The surface that the nanobody covered on its target, an acyl carrier protein from Aeromonas, was largely helical. Leucines and valines lined one face of a helix, and around them lay a loop phenylalanine, serines, glutamines and several charged side chains. All structures and binding effects described here were computed rather than measured, and they may be mistaken.

Target sequence: MMNNNVFFAELVNFLEQFSPIPASLTPDQDLFEHNLLQSLALVSLVVHLEQKYQVNLNEQDLHEDNFRTLLAIANLVESKTHDMSPGN

Starting nanobody sequence: QVQLVEYGGGSVQAGGYLRLSCVASGSTSRILIMGWYRQAPGKERELVASITIFGRTEYADSVKGRFTISRDNAKNTVYLQMNSLKPEDTAVYYCAALAASGGPVVYWGQGTQVTVSS

The predicted pose of the binder on its target:
Amino acid sequence: MMNNNVFFAELVNFLEQFSPIPASLTPDQDLFEHNLLQSLALVSLVVHLEQKYQVNLNEQDLHEDNFRTLLAIANLVESKTHDMSPGN
Amino acid sequence: QVQLVEYGGGSVQAGGYLRLSCVASGSTSRILIMGWYRQAPGKERELVASITIFGRTEYADSVKGRFTISRDNAKNTVYLQMNSLKPEDTAVYYCAALAASGGPVVYWGQGTQVTVSS
């Protein structure tokens, strides 16, 4: 089971490499409206999630709804760890 | 590996139009961004337009309102509709694909010449 608070903090820190993140960002806020998942950020995020959590994101996983919010990303990663051996 | 093949280049008079296409083959399930870059002689390659797997687009300021990028996911094909062409659009146009394959990877096509005469 992931600790959502730790997961969200780490994800915000990762995304800050590409754009400033509002301190008030909530887990249900639309990341696309802030242009946080365009071009290099999207590709880098997918690589990051796979490497850090030891999951494989397939074509069905790479869906806009799964990446729309911090919460959606957390749920995606958690679902993939249940489909496979636990991550690190 | 991903192979990219561009189609639709050629010569046209200023004010005309062209439609480029790029077909991706190989291990295409990991491609997250497709797009078009161009390089005029003596200049650096520059982004023209890109589209994500989610359909979100970006355009260079110099082509906004004249060029439209679109994607056919079923055919692994990206298109660039180029309207109101100007002589400064003359360049080799390259298809590019950004993939998440062990790390970020960029694949390039061989390029297609677009020539716009005044």

In the starting model, the binder's CDR1 loop laid L32 and I33 against the helix around target V43, while binder R30 formed a salt bridge with target E50. CDR2 met the region around target F32, L42 and L62, and CDR3 reached target V46, V47 and Q51. Each variant was made by one or more swaps in the binder and compared with its parent, the running best.

## Variant 1: E58→D

The CDR2 swap E58→D was predicted to be neutral, and the starting design remained the running best. Glutamate had rested against target Q38, which aspartate, with the same charge but one methylene fewer, hardly reached. Elsewhere, binder P104 gained a contact with target S44. Either the contact with Q38 mattered little or the new one made up for it.

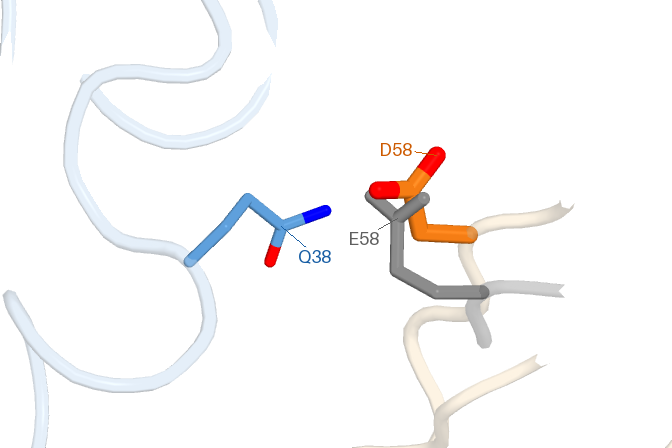
The E58→D swap beside target Q38, with the old side chain in gray, the new one in orange and the target in blue. Each close-up shows one of several predicted models, with close polar atoms joined by dashes; a bond that most other predictions lack is treated as absent in the text.

## Variant 2: F54→E

With F54→E in CDR2, the nanobody was predicted to bind worse, and the swap was dropped. The phenylalanine ring had sat among target F32, L42, L62, H63, E64 and F67. The variant could not be placed reliably, so its contacts were unknown, but a carboxylate would presumably be costly to remove from water and a poor substitute for the ring in this largely hydrophobic pocket.

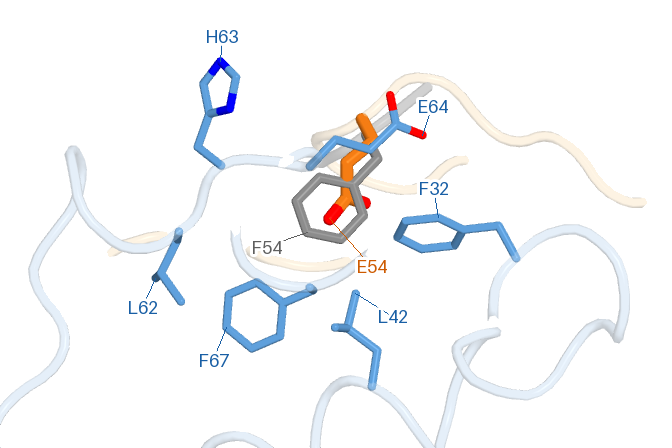
F54→E laid onto the earlier design's pose, among target F32, L42, L62, H63, E64 and F67.

## Variant 3: F54→K and G102→D

Combining F54→K in CDR2 with G102→D in CDR3 gave a variant that scored below the running best and was set aside. Previously the ring had occupied its pocket, and the glycine backbone had formed a hydrogen bond with target Q51. No dependable binding geometry emerged afterward. Trading the ring for another charged group was a plausible cause, although the two swaps could not be judged separately.

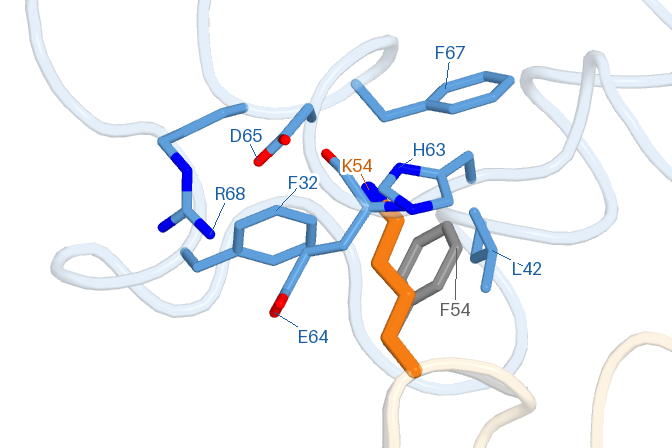
F54→K superimposed on the earlier pose, with target residues including F32, L42, E64 and F67.

## Variant 4: S29→H

S29→H, in CDR1, scored about level with the running best and was not kept. Serine had only grazed target E59, and the larger histidine did the same, suggesting that this position lay at the rim of the interface with room to spare.

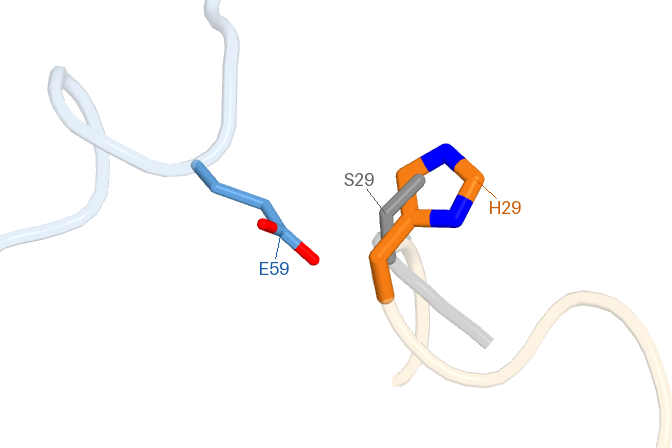
The S29→H swap near target E59.

## Variant 5: R56→E

Reversing a CDR2 charge with R56→E left predicted binding about the same, so arginine stayed. It had formed a salt bridge with target E64 but also lain close to the positive charge of target R68. Glutamate gave up both interactions while still leaning on target F32. The lost attraction and the relieved repulsion may have roughly cancelled.

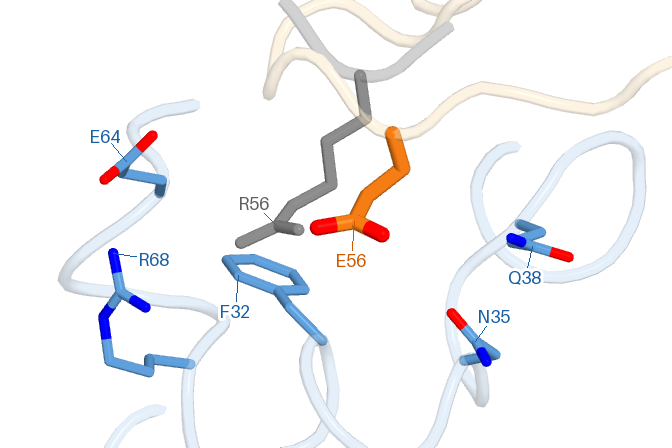
R56→E with target F32, N35, Q38, E64 and R68.

## Variant 6: G103→A

The CDR3 swap G103→A was predicted to be beneficial, and this variant became the running best. Glycine and alanine both made only marginal contact with target V47, so the contacts at this position did not explain the gain. Alanine permits fewer backbone conformations and might have steadied the loop.

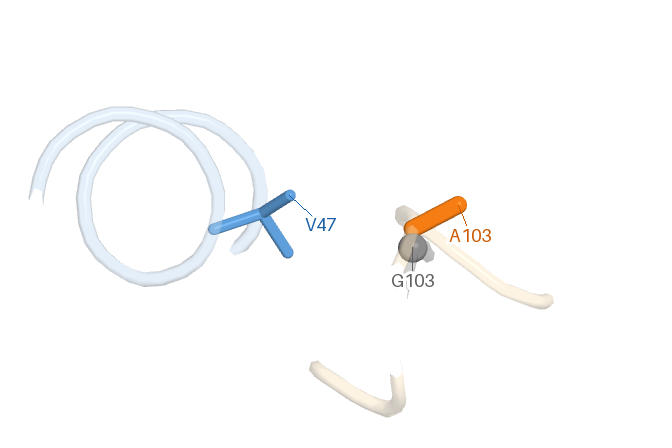
The G103→A swap next to target V47.

## Variant 7: P104→A

At the next CDR3 position, P104→A was predicted to be neutral and was not adopted. Proline had lain against target S44 and V47, whereas alanine merely brushed target V43 and V47. The looser fit carried no evident cost, which suggested that the proline ring contributed little.

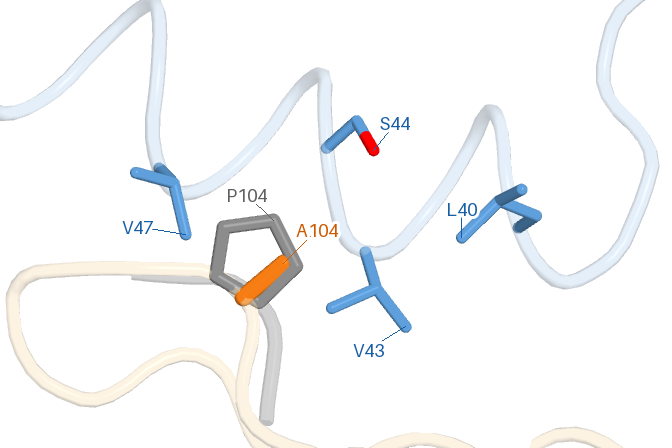
P104→A with target L40, V43, S44 and V47.

## Variant 8: F54→H and G102→S

A variant carrying F54→H in CDR2 and G102→S in CDR3 scored far below the running best and was discarded. Phenylalanine had nestled against target F32, L42 and L62, and the glycine backbone had bonded to target Q51, but the new complex was too uncertain to interpret. Histidine, though aromatic, is smaller and more polar and may have suited the pocket poorly. A contribution from the serine could not be excluded.

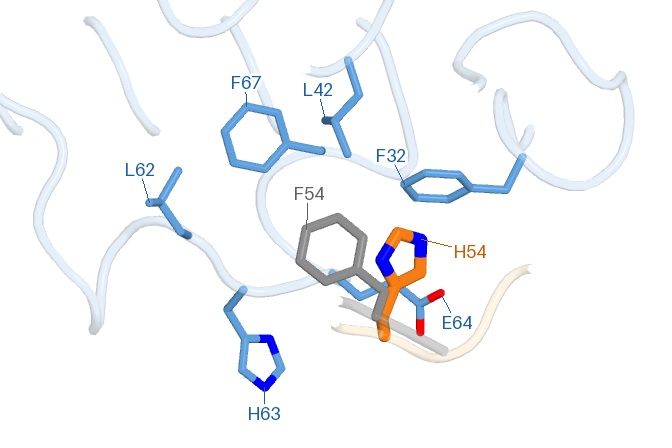
F54→H laid onto the earlier pose, among target F32, L42, L62, H63, E64 and F67.

## Variant 9: I53→Y

I53→Y, in CDR2, was predicted to be deleterious, and isoleucine was retained. In the running best it made only slight contact with target L62, and the tyrosine variant had no reliable placement. Losing so small a contact hardly explained the result. The bulkier ring may have crowded the interface or disturbed the loop beside binder F54.

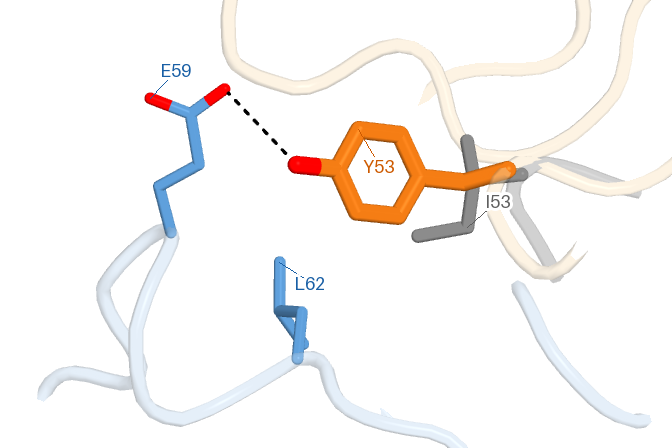
The I53→Y swap with target E59 and L62.

## Variant 10: S50→T

After the CDR2 swap S50→T, the nanobody was predicted to bind worse, leaving the running best unchanged. Serine had formed a hydrogen bond with target S39, while threonine's contacts could not be established. Since threonine retains a hydroxyl, its added methyl group may have been the difficulty.

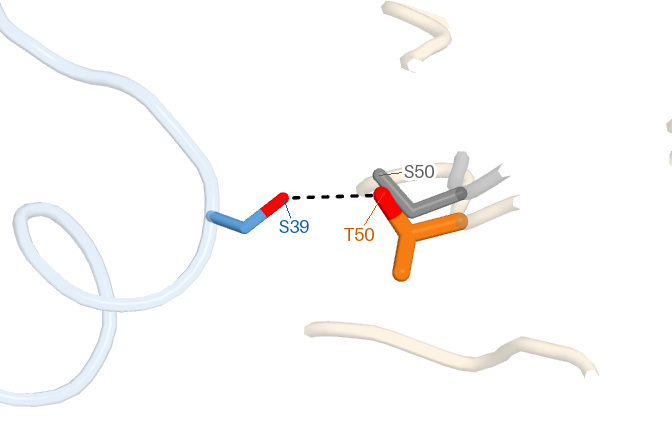
The S50→T swap beside target S39.

## Variant 11: T52→N

T52→N, also in CDR2, scored above the running best and was carried forward with G103→A. Threonine had pressed against target L42, which asparagine only skimmed, and the hydrogen bond from binder S50 to target S39 disappeared. An amide offers more ways to form hydrogen bonds, but this model showed no new one, and its contacts left the improvement unexplained.

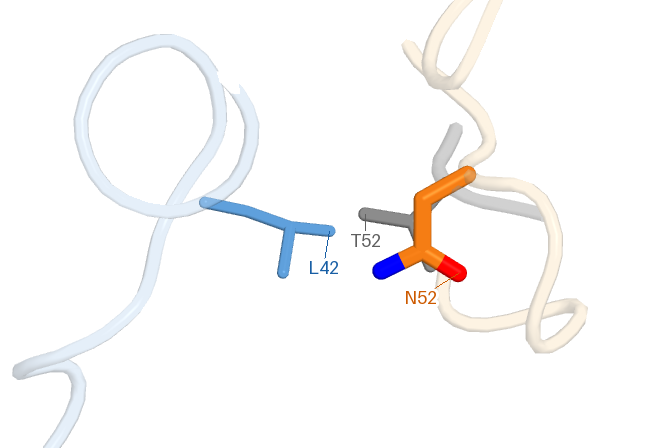
The T52→N swap next to target L42.

## Variant 12: F54→L

The variant with F54→L in CDR2 was predicted to bind far worse and was rejected. Phenylalanine had engaged target F32, L42, L62, H63, E64 and F67, whereas leucine yielded no trustworthy arrangement of the complex. Because leucine is also nonpolar, this single swap suggested that hydrophobicity alone was insufficient and that the pocket favored the size and flat face of the ring.

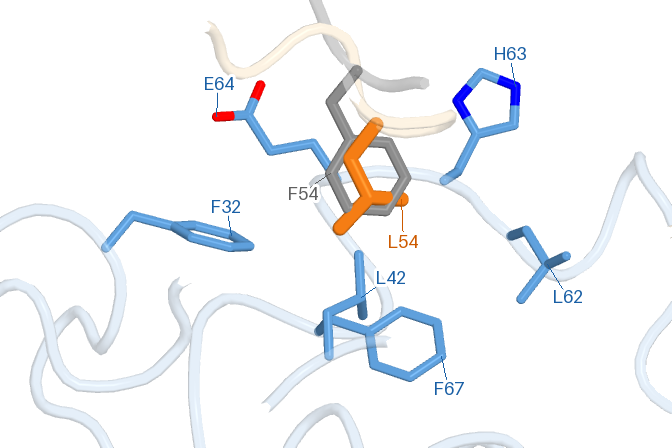
F54→L among target F32, L42, L62, H63, E64 and F67.

## Variant 13: L32→M

In CDR1, L32→M made no appreciable difference to predicted binding, and leucine remained. Both side chains lay against target V43, but methionine exchanged a contact with target V46 for one with target L62. One nonpolar contact apparently served about as well as the other.

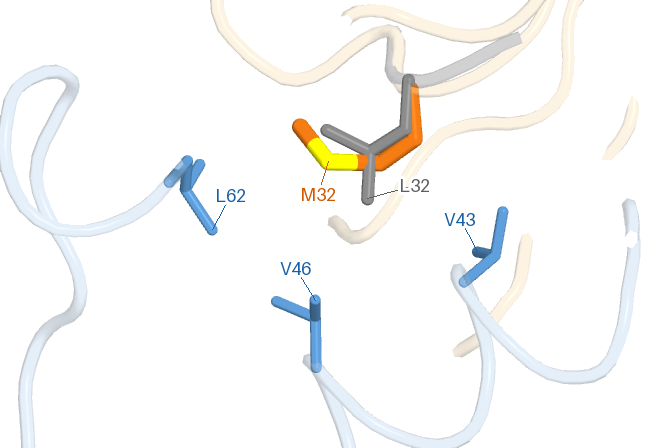
L32→M with target V43, V46 and L62.

## Variant 14: L98→R

With L98→R in CDR3, the nanobody was predicted to bind better, and the swap joined the running best. Leucine had contacted target S39 and V43, whereas arginine lay against target L40. Binder I33 also reached target L40, and binder N52 gained a hydrogen bond to target S39 as binder E58 lost one. Arginine formed no salt bridge, so the benefit may have come from packing by its long side chain or from these neighboring adjustments.

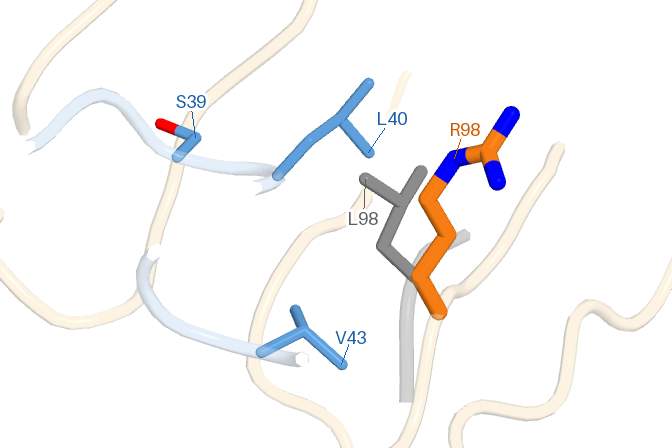
L98→R with target S39, L40 and V43.

## Variant 15: I33→V and G102→K

Together, I33→V in CDR1 and G102→K in CDR3 scored above the running best, and both were kept. The smaller valine preserved contact with target S39 and V43 but not L40. Lysine lacked glycine's backbone hydrogen bond to target Q51 and only grazed that residue and target V47. Meanwhile, binder N52 settled against target L42, and binder E58 gained a hydrogen bond to the backbone of target S39. A closer fit of CDR2 may have outweighed the losses, but neither swap could be credited alone.

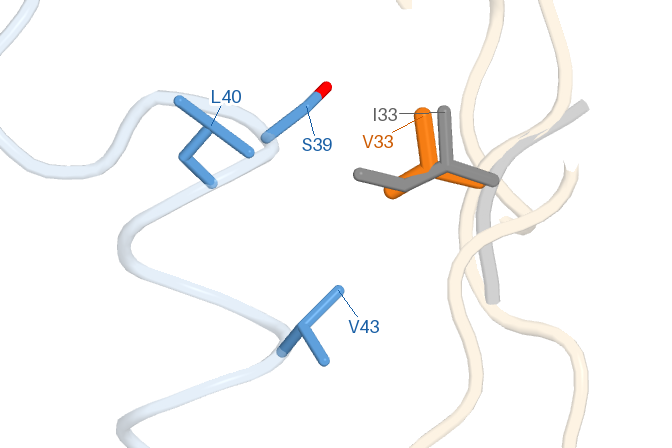
I33→V with target S39, L40 and V43.

## Variant 16: E58→R and P104→R

The pairing of E58→R in CDR2 with P104→R in CDR3 was predicted to be strongly deleterious and was abandoned. Glutamate had formed hydrogen bonds with the backbone and side chain of target S39, and proline had rested on target S44 and V47. The variant's orientation on the target was unresolved. Both positions had tolerated smaller residues in earlier designs, so added bulk or positive charge at either could have been responsible.

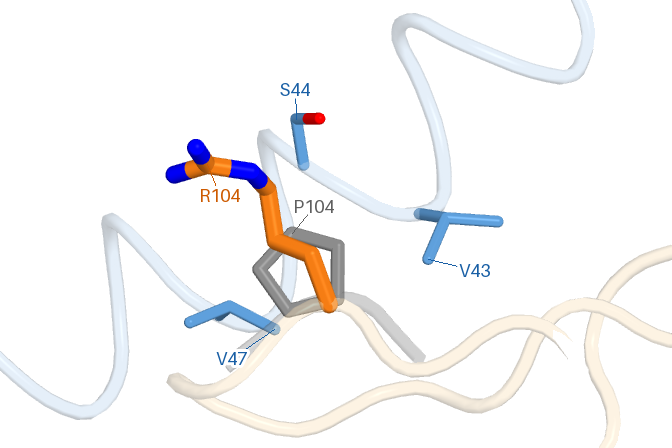
P104→R superimposed on the earlier pose, with target V43, S44 and V47.

## Variant 17: S101→E

S101→E, in CDR3, scored far below the running best and was not retained. Serine had scarcely reached target V47, and the variant could not be positioned with confidence, so contacts did not account for the large decline. A longer, negatively charged side chain might have altered the loop's shape or its approach to the target.

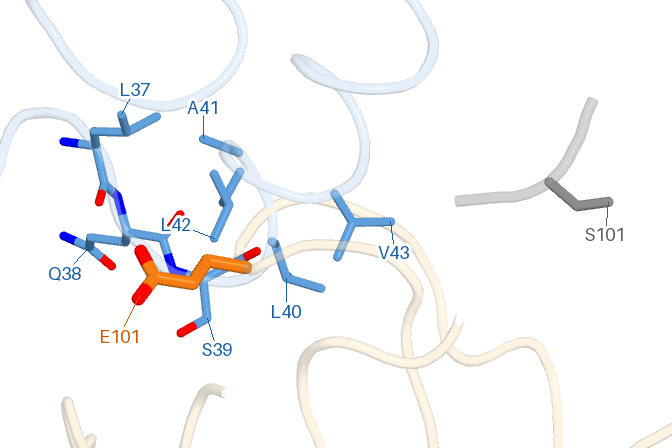
S101→E laid onto the earlier pose, with target L37 through V43.

## What the predictions favored

The best design overall was variant 15, which carried I33→V, T52→N, L98→R, G102→K and G103→A. It was predicted to bind far better than the starting nanobody, and its interface was modelled with confidence.

Final nanobody sequence: QVQLVEYGGGSVQAGGYLRLSCVASGSTSRILVMGWYRQAPGKERELVASINIFGRTEYADSVKGRFTISRDNAKNTVYLQMNSLKPEDTAVYYCAARAASKAPVVYWGQGTQVTVSS

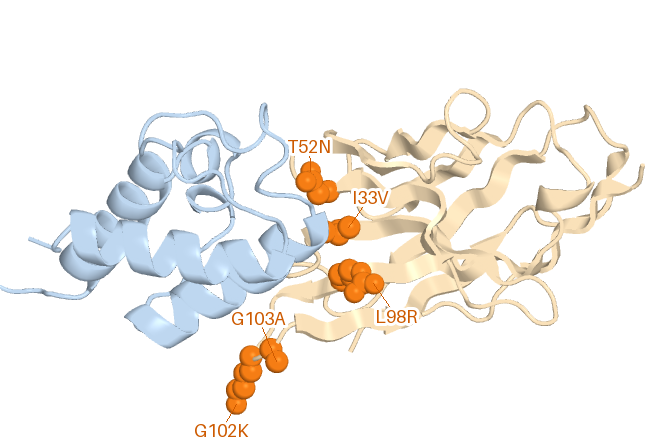
The whole final complex, with the target in pale blue, the binder in pale orange and side chains that differ from the start as orange spheres.

Most clearly, the predictions favored phenylalanine at binder position 54, in the pocket lined by target F32, L42, L62 and F67. Along the helix, modest nonpolar side chains at binder positions 32, 33, 100 and 104 covered target V43, V46 and V47, with some latitude at 32 and 104. Binder N52 and E58 supplied polar partners for target S39, arginine was preferred to leucine at binder position 98, and alanine to glycine at 103. Binder R30 kept its salt bridge to target E50, though its importance was never tested, while binder positions 29 and 56 tolerated change.

The predictions argued against replacing the binder's F54 ring with a charged or aliphatic group, and against tyrosine at 53, threonine at 50, glutamate at 101 or arginines at both 58 and 104. They favored a binder that kept its aromatic anchor, covered the helix with compact nonpolar groups and offered hydrogen bonds to target S39.